# Refining a minibinder against a Paenibacillus lentus adhesin

A phenylalanine, flanked in sequence by an aspartate and an asparagine, marks the site on a Paenibacillus lentus adhesin that this 87-residue helical minibinder was modelled against. The site is built mostly from loops and strands, and the target sequence may cover just one domain of the protein.

Target sequence: MPPIVQSRINISNDGFKHVVQEHFSTKNKSQFTISQDELRTILSDKNVVSTPVTRTLDSADGIRYVREVTLNKPIGTDKFNDFNPTSTMTILTDSHGNLVTASPGIIK

Starting binder: DQFLMTIQLVRMLIRVAENNSNPYEAERYVQTAIMSAKSAQKKLKKKVKKKPSKKNAKYLKEVNKLLKKLKKLLKKVKKKMKHQHHH

Predicted structure:
């Protein structure tokens, strides 16, 4: 794992736009209950960035690096747990530390 | 207590939606609340039928009340979208 992967979450315009289209929408998916501004603050938080990358996912566009972060309050609803409130967020970055997506709950 | 957490979340989402001047953002909060409340309603109906309790009966009443409120709010929000679309 390149060192930049563990040290960087870059909130790219494309990555954040993807989060908004999927998880700040009316789609039948996990949805954030916090604002977009609050999500940006969370993704920039030193404690969130330092959260260990514990696993990878393969995709057509390359390897995705996974952070699973537990926060001190509910931040969304988890489709894979009955749309219950969740305080856990999954963050995917690429090999350069650029944001690919983020979602309430855990991505399998 | 998961049902109480859901009720509290739904109440908060109603307040956020009611105070949001952007009807597209308001709809998002309402739909998120509906999905969560409907899931809780389904579970509570099963629990009350299988093993009645005063606590779960109260939760089911509250969830039903919130769902009625959410359905009315959704209609109001969608009406605002239609009005803005014509301007």
């Amino acid at each position: 794992m390149p060192p930049i992967v563990q040290s960087r979450i870059n909130i790219s315009n494309d990555g954040f736009k993807h989060v908004v289209q999927e998880h700040f929408s009316t789609k039948n998916k996990s949805q954030f209950t916090i604002s977009q501004d609050e999500l940006r603050t969370i993704l920039s938080d030193k404690n969130v960035v330092s959260t260990p990358v514990t696993r990878t996912l393969d995709s057509a566009d390359g390897i995705r690096y996974v952070r699973e972060v537990t926060l001190n309050k509910p931040i969304g609803t988890d489709k894979f747990n009955d749309f219950n409130p969740t305080s856990t967020m999954t963050i995917l970055t690429d090999s350069h530390g650029n944001l690919v997506t983020a979602s309430p709950g855990i991505i399998k | 207590d998961q049902f109480l957490m859901t009720i509290q979340l739904v109440r908060m989402l109603i307040r956020v939606a009611e105070n949001n001047s952007n009807p597209y953002e308001a709809e998002r909060y309402v739909q998120t609340a509906i999905m969560s409340a409907k899931s809780a309603q389904k579970k509570l109906k099963k629990k009350v039928k299988k093993k009645p309790s005063k606590k779960n009966a109260k939760y089911l009443k509250e969830v039903n009340k919130l769902l009625k409120k959410l359905k009315k709010l959704l209609k109001k929000v969608k009406k605002k979208m239609k009005h803005q679309h014509h301007h």

All structures and outcomes here are computed predictions, and none has been checked by experiment.

In the starting model, helix 1 of the binder lay against the target's Thr33, Asn84 and Pro85. Helix 2 ran from the target loop spanning Phe24 to Phe32 across to Asp82 and Phe83, the phenylalanine that marks the site. Each candidate was made from the best design so far, called the incumbent, and compared with it. Swaps always refer to binder residues.

## 1. Met5Phe/Leu13Val/Tyr29Phe

On helix 1, Met5 grazed the target's Pro85 and Leu13 rested on its Thr33. Tyr29, on helix 2, brushed the target's Thr33 and Ile34. The candidate came out far behind in the prediction and was dropped.

It gave no reliable bound structure to inspect. A rigid ring at position 5 or a helix-disfavoring valine at 13 could have disturbed helix 1, but the three swaps could not be separated.

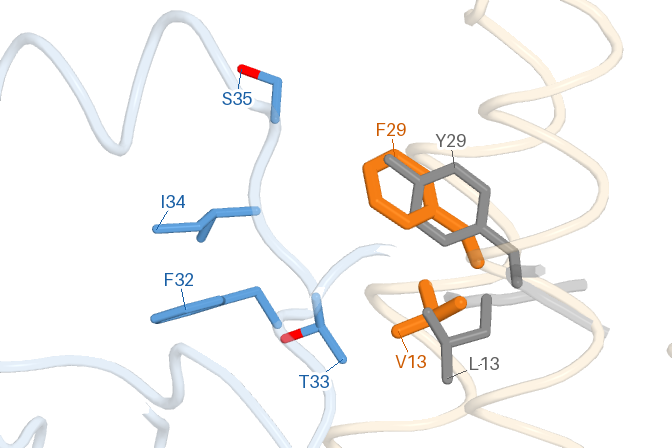
Tyr29Phe and Leu13Val near the target's Phe32, Thr33, Ile34 and Ser35, with old side chains in gray, new ones in orange and target residues in blue. Each close-up shows one of several predicted models, with close polar atoms joined by dashes; a bond that most other predictions lack is treated as absent in the text.

## 2. Tyr29Lys/Ser36Asp

Both swaps fell on helix 2, where Tyr29 lightly touched the target's Thr33 and Ile34 and Ser36 hydrogen-bonded to the backbone of its Phe83. The pair was predicted to be severely damaging and was discarded.

The binder could not be placed with confidence. Aspartate lacks serine's ability to donate a hydrogen bond and would bring negative charge near the target's Asp82, though replacing the ring at 29 with lysine may have mattered as much.

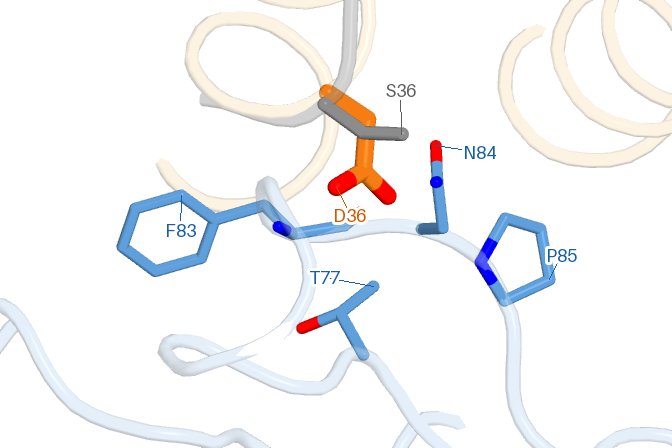
Ser36Asp, laid onto the earlier design's pose, beside the target's Thr77, Phe83, Asn84 and Pro85.

## 3. Met5Gly

This swap removed the helix 1 side chain that only just reached the target's Pro85. The predicted effect was strongly negative, and the starting design remained the incumbent.

No dependable pose emerged, which so faint a contact hardly explains. Methionine may support the binder's own packing, a role that flexible glycine, and perhaps the phenylalanine tried earlier, could not fill.

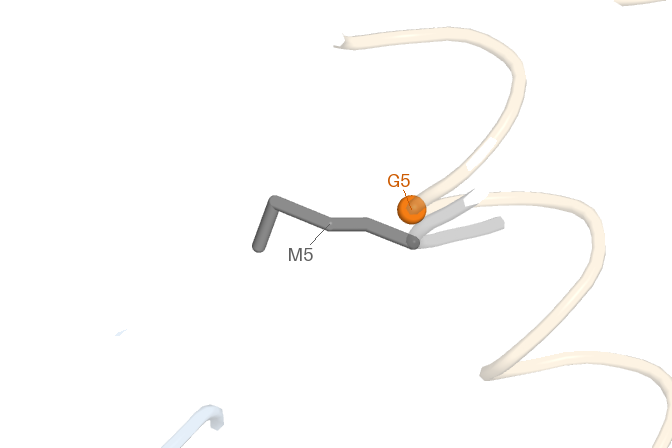
Met5Gly, with no target residue close enough to be drawn.

## 4. Gln2Leu/Leu9Tyr

On helix 1, Gln2 lay against the target's Asn84, and Leu9 against its Thr33 and Pro85. This candidate was predicted to bind worse and was set aside.

Leu2 still touched Asn84. Tyr9 kept leucine's partners, reached the target's Pro74 and hydrogen-bonded to Thr33. The binder's Thr6 also gained a hydrogen bond to Asn84, and its Tyr29 settled onto Thr33. These gains did not explain the decline. Possible costs included a greasy leucine beside a polar amide and a tyrosine hydroxyl partly shielded from water.

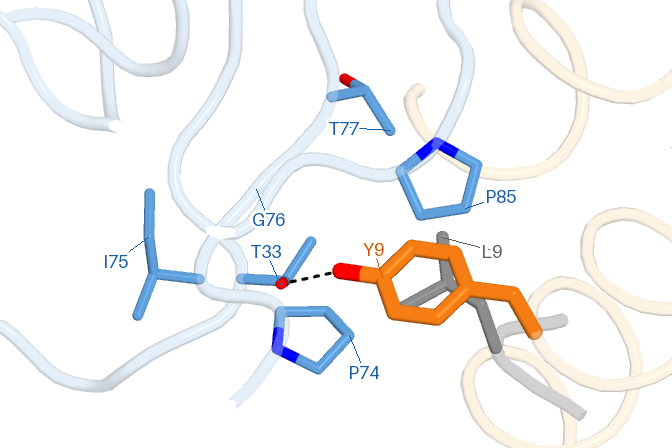
Leu9Tyr among the target's Thr33, Pro74, Ile75, Gly76, Thr77 and Pro85.

## 5. Leu9Phe/Met35Arg

Leu9 contacted the target's Thr33 and Pro85, while Met35, on helix 2, leaned on its Asn28 and Phe83. The candidate came out ahead in the prediction and became the incumbent, carrying both swaps forward.

Phe9 spread across the target's Thr33, Pro74, Thr77 and Pro85, and the binder's Tyr29 closed onto Thr33. Arg35 preserved methionine's packing and added hydrogen bonds to the target's Asn28 and to the backbone of Thr26 and Lys27.

Both changes made chemical sense. Prolines and threonine methyl groups offer a good surface for an aromatic ring, and arginine combines a long stem for packing with a tip suited to a loop's carbonyls. Neither swap was tried alone, so the gain belonged to the pair.

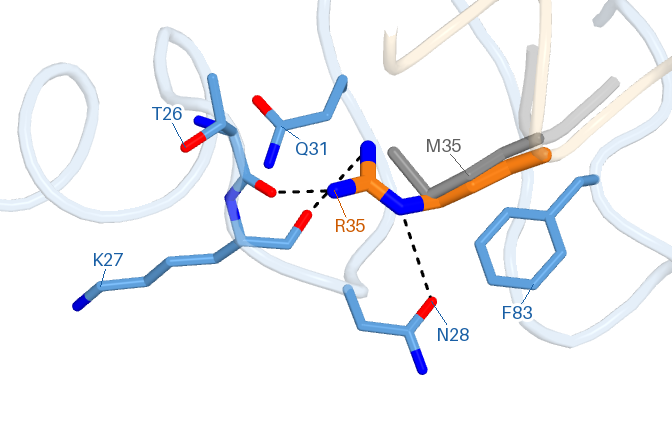
Met35Arg beside the target's Thr26, Lys27, Asn28, Gln31 and Phe83.

## 6. Arg28Gln/Thr32Ala

On helix 2, Arg28 lay along the target's Phe24 and Ser25 and hydrogen-bonded to the backbone of its Phe32. A turn away, the binder's Thr32 touched the target's Thr77. Together the swaps were predicted to be highly damaging, and neither was kept.

The model found no convincing placement. Glutamine may have been too short to reach arginine's backbone partner, and alanine would have offered Thr77 less surface. Either loss could have contributed.

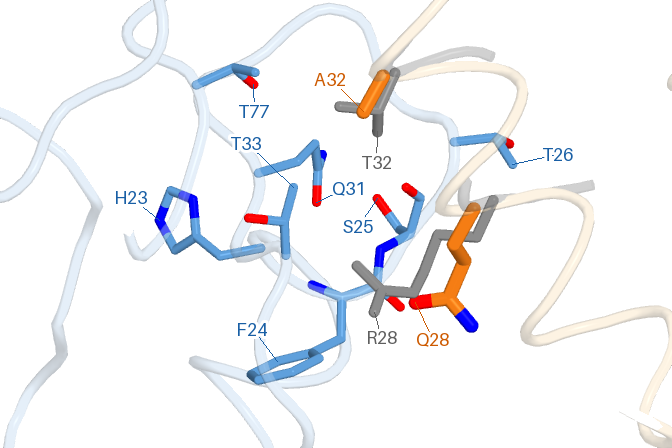
Arg28Gln and Thr32Ala with the target's His23, Phe24, Ser25, Thr26, Gln31, Thr33 and Thr77.

## 7. Tyr29Phe/Gln31Ala

In the incumbent, Tyr29 rested on the target's Thr33 and the binder's Gln31 on the target's Thr26. The swaps were predicted to be tolerated, with no real change, so the incumbent stayed.

Phe29 and Ala31 each kept the same partner, suggesting that neither the hydroxyl nor the amide was essential here. This also made Tyr29Phe a less likely culprit in candidate 1, although that had been a different background.

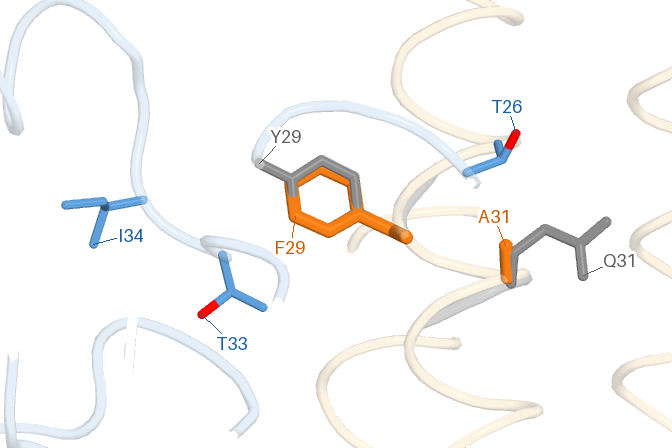
Tyr29Phe and Gln31Ala near the target's Thr26, Thr33 and Ile34.

## 8. Arg28Tyr/Ser39Glu

Arg28 held the target's Phe24, Ser25 and Phe32 backbone. Farther along helix 2, Ser39 nestled against the target's Asp82 and hydrogen-bonded to its backbone. The candidate was predicted to bind far worse and went no further.

Its pose was too uncertain to interpret. A stiff tyrosine probably could not follow arginine's path along the loop, while glutamate would have put a larger, like-charged group against Asp82.

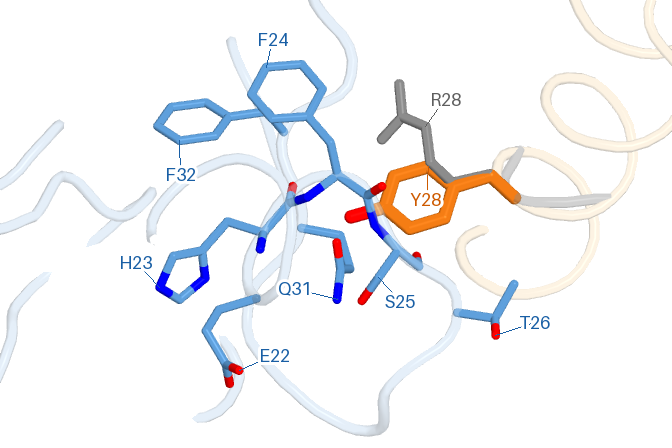
Arg28Tyr, laid onto the earlier design's pose, with the target's Glu22, His23, Phe24, Ser25, Thr26, Gln31 and Phe32.

## 9. Gln2Lys

Gln2, at the start of helix 1, lay against the target's Asn84. The lysine variant came out behind in the prediction, and glutamine was retained.

Lys2 made no lasting contact with the target. A neutral amide may suit the neighboring asparagine better than a charged side chain does, or than the nonpolar leucine of candidate 4. Positive charge is also generally unfavorable at the amino end of a helix.

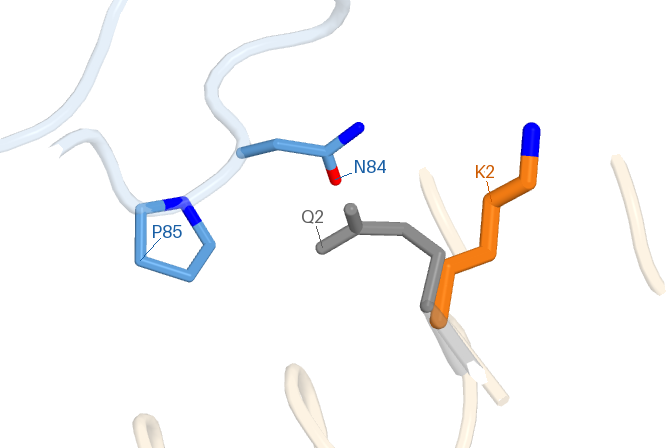
Gln2Lys near the target's Asn84 and Pro85.

## 10. Arg28Asp

This time Arg28, with its packing on the target's Phe24 and Ser25 and its bond to the Phe32 backbone, was changed alone. The predicted effect was heavily negative, and the swap was rejected.

As with the candidates carrying glutamine or tyrosine here, no trustworthy complex formed. Aspartate is short, oppositely charged and unable to donate a side-chain hydrogen bond. The position probably needed arginine's combination of reach, positive charge and donor groups.

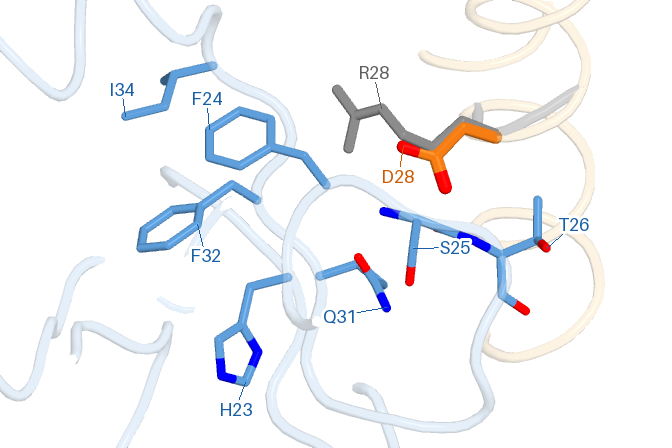
Arg28Asp, laid onto the earlier design's pose, with the target's His23, Phe24, Ser25, Thr26, Gln31, Phe32 and Ile34.

## 11. Phe9Tyr/Leu13Gly/Ser39Ala

Phe9 covered the target's Thr33, Pro74, Thr77 and Pro85, Leu13 touched its Thr33, and Ser39 was bonded to the backbone of its Asp82. The prediction put this candidate far behind, leaving the incumbent in place.

Tyr9 kept the packing and added hydrogen bonds to the target's Thr33 and Gly76 backbone, while the binder's Tyr29 bonded to the Thr33 backbone. Gly13, however, lost contact, and Ala39 touched Asp82 without a hydrogen bond. Those losses, or a glycine loosening helix 1, may have outweighed the new bonds. Tyrosine at 9 had now appeared in two losing candidates, but never alone.

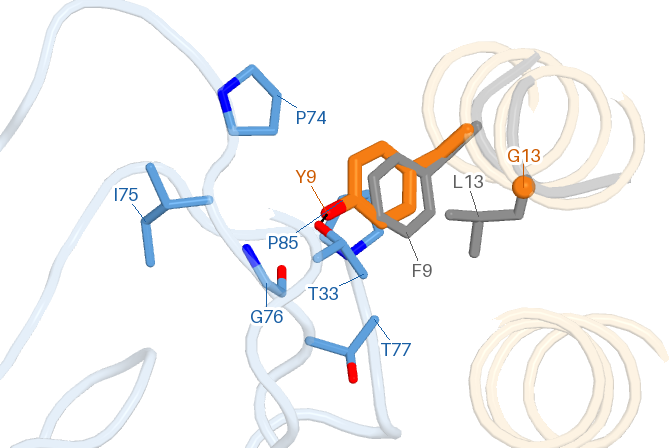
Phe9Tyr and Leu13Gly with the target's Thr33, Pro74, Ile75, Gly76, Thr77 and Pro85.

## 12. Leu13Gln

The target's Thr33 was the only partner of Leu13 on helix 1. The predicted effect of glutamine was neutral, and the swap was not carried forward.

Gln13 still lay on Thr33, although the binder's Phe9 slipped off the target's Pro74. Position 13 apparently accepted a polar residue of similar length. Leucine and glutamine both sit well in helices, unlike the valine and glycine in earlier losing combinations.

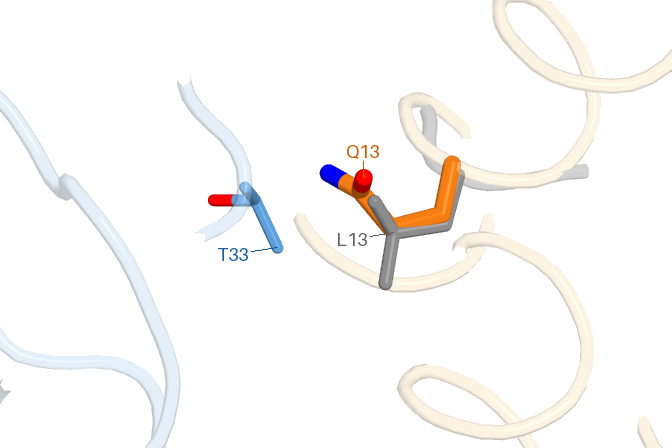
Leu13Gln beside the target's Thr33.

## 13. Ser39Asp

Ser39 sat against the target's Asp82 and hydrogen-bonded to its backbone. With aspartate there, the binder was predicted to bind much worse, so serine stayed.

The model could not settle on a complex. Repulsion between neighboring carboxylates was a likely cause, as with glutamate in candidate 8. The candidate with uncharged alanine had also lost, with other swaps alongside, so the serine hydroxyl may have mattered in its own right.

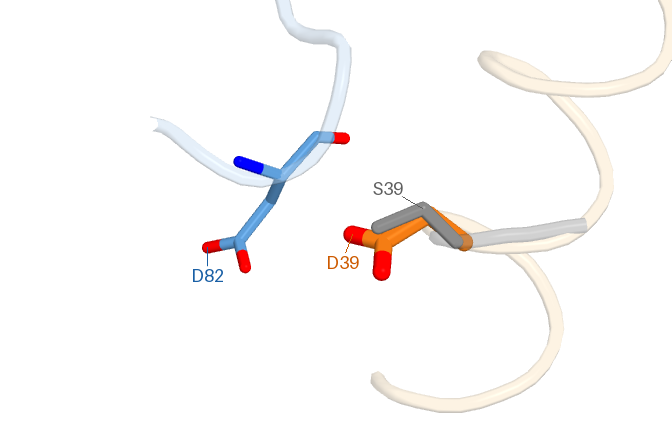
Ser39Asp next to the target's Asp82.

## 14. Lys43Ile

Lys43, on helix 2, packed against the target's Asp82 and formed a salt bridge with it. Isoleucine was predicted to be tolerated but brought no gain, and the incumbent kept its lysine.

Ile43 retained the packing without the charge pair. Salt bridges exposed to water often contribute little overall, which may be why this one proved dispensable.

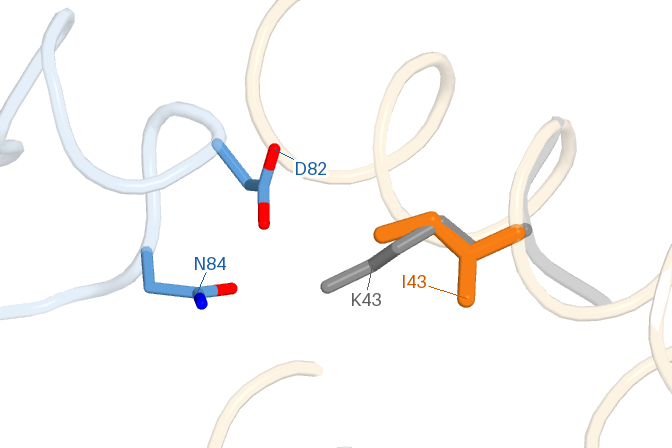
Lys43Ile near the target's Asp82 and Asn84.

## 15. Gln31Ile

The binder's Gln31, on helix 2, rested on the target's Thr26. This swap was predicted to be advantageous, and the candidate became the incumbent.

Ile31 had the same partner, so the contacts alone did not account for the gain. Its branched, nonpolar side chain may have fitted the threonine's methyl group more snugly than either glutamine or the small alanine of candidate 7.

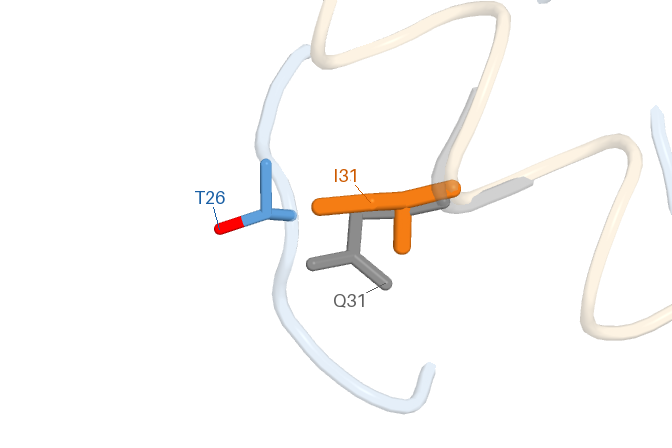
Gln31Ile against the target's Thr26.

## 16. Thr32Ile/Ala57Lys/His85Asn

The binder's Thr32, on helix 2, touched the target's Thr77, whereas Ala57 and His85, on helix 3, had no stable contact with the target. The candidate was predicted to bind better and took over as incumbent with all three swaps.

Ile32 reached the target's Gln31 and Thr33 as well as Thr77, and the binder's Arg28 added packing on Thr26. Lys57 and Asn85 stayed clear of the interface. Isoleucine plausibly filled space that threonine, like the smaller alanine of candidate 6, would leave open. It was not tested alone, however, and the helix 3 swaps may have helped indirectly.

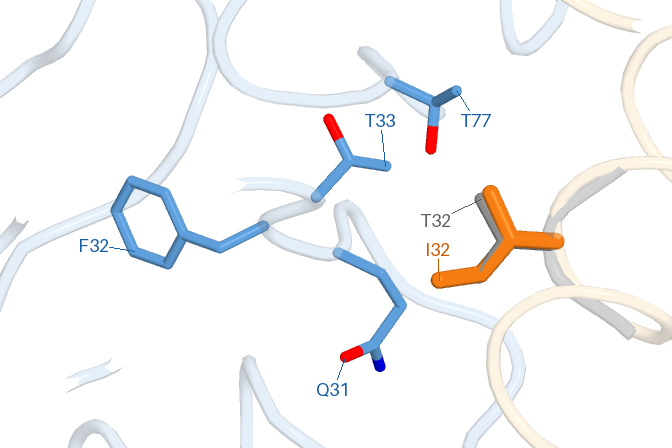
Thr32Ile among the target's Gln31, Phe32, Thr33 and Thr77.

## The resulting design

Candidate 16 was the best overall, carrying Leu9Phe/Gln31Ile/Thr32Ile/Met35Arg/Ala57Lys/His85Asn. It came out far ahead of the starting binder in the prediction, and its interface was modelled with confidence.

Final binder: DQFLMTIQFVRMLIRVAENNSNPYEAERYVIIAIRSAKSAQKKLKKKVKKKPSKKNKKYLKEVNKLLKKLKKLLKKVKKKMKHQNHH

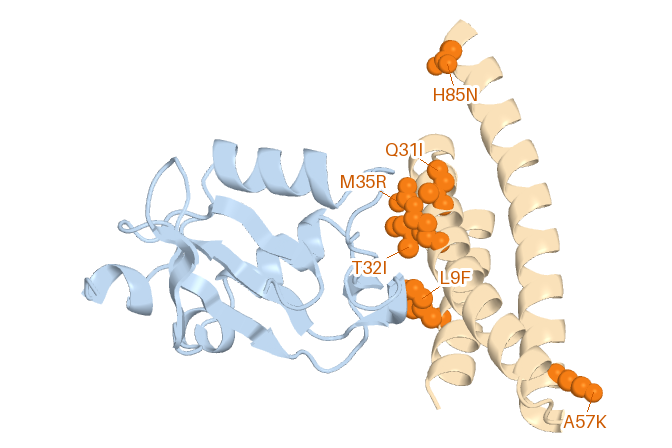
The whole final complex, with the target in pale blue, the binder in pale orange and side chains that differ from the start as orange spheres.

## What this target wants from a binder

The predictions favored a nonpolar center held between hydrogen bonds to the target's backbone. The binder's Phe9 covered the target's Pro74, Thr77 and Pro85, Ile32 lay on its Gln31, Thr33 and Thr77, and Ile31 met its Thr26. Around them, the preferred binder had long, positive donors at Arg28 and Arg35, bonding to the backbone of Phe32 and of Thr26 and Lys27, respectively. Small hydroxyl side chains at Ser36 and Ser39 engaged the backbone of Phe83 and Asp82. Support was firmest for Arg28, Ile31 and Ser39, where single swaps were tried.

The models also preferred glutamine at binder position 2 and methionine at 5. They left room for glutamine at 13, either tyrosine or phenylalanine at 29, and isoleucine at 43. They argued against replacing Arg28, putting glycine in helix 1, or placing acidic residues near the target's Asp82, and added hydrogen bonds alone did not ensure better predicted binding.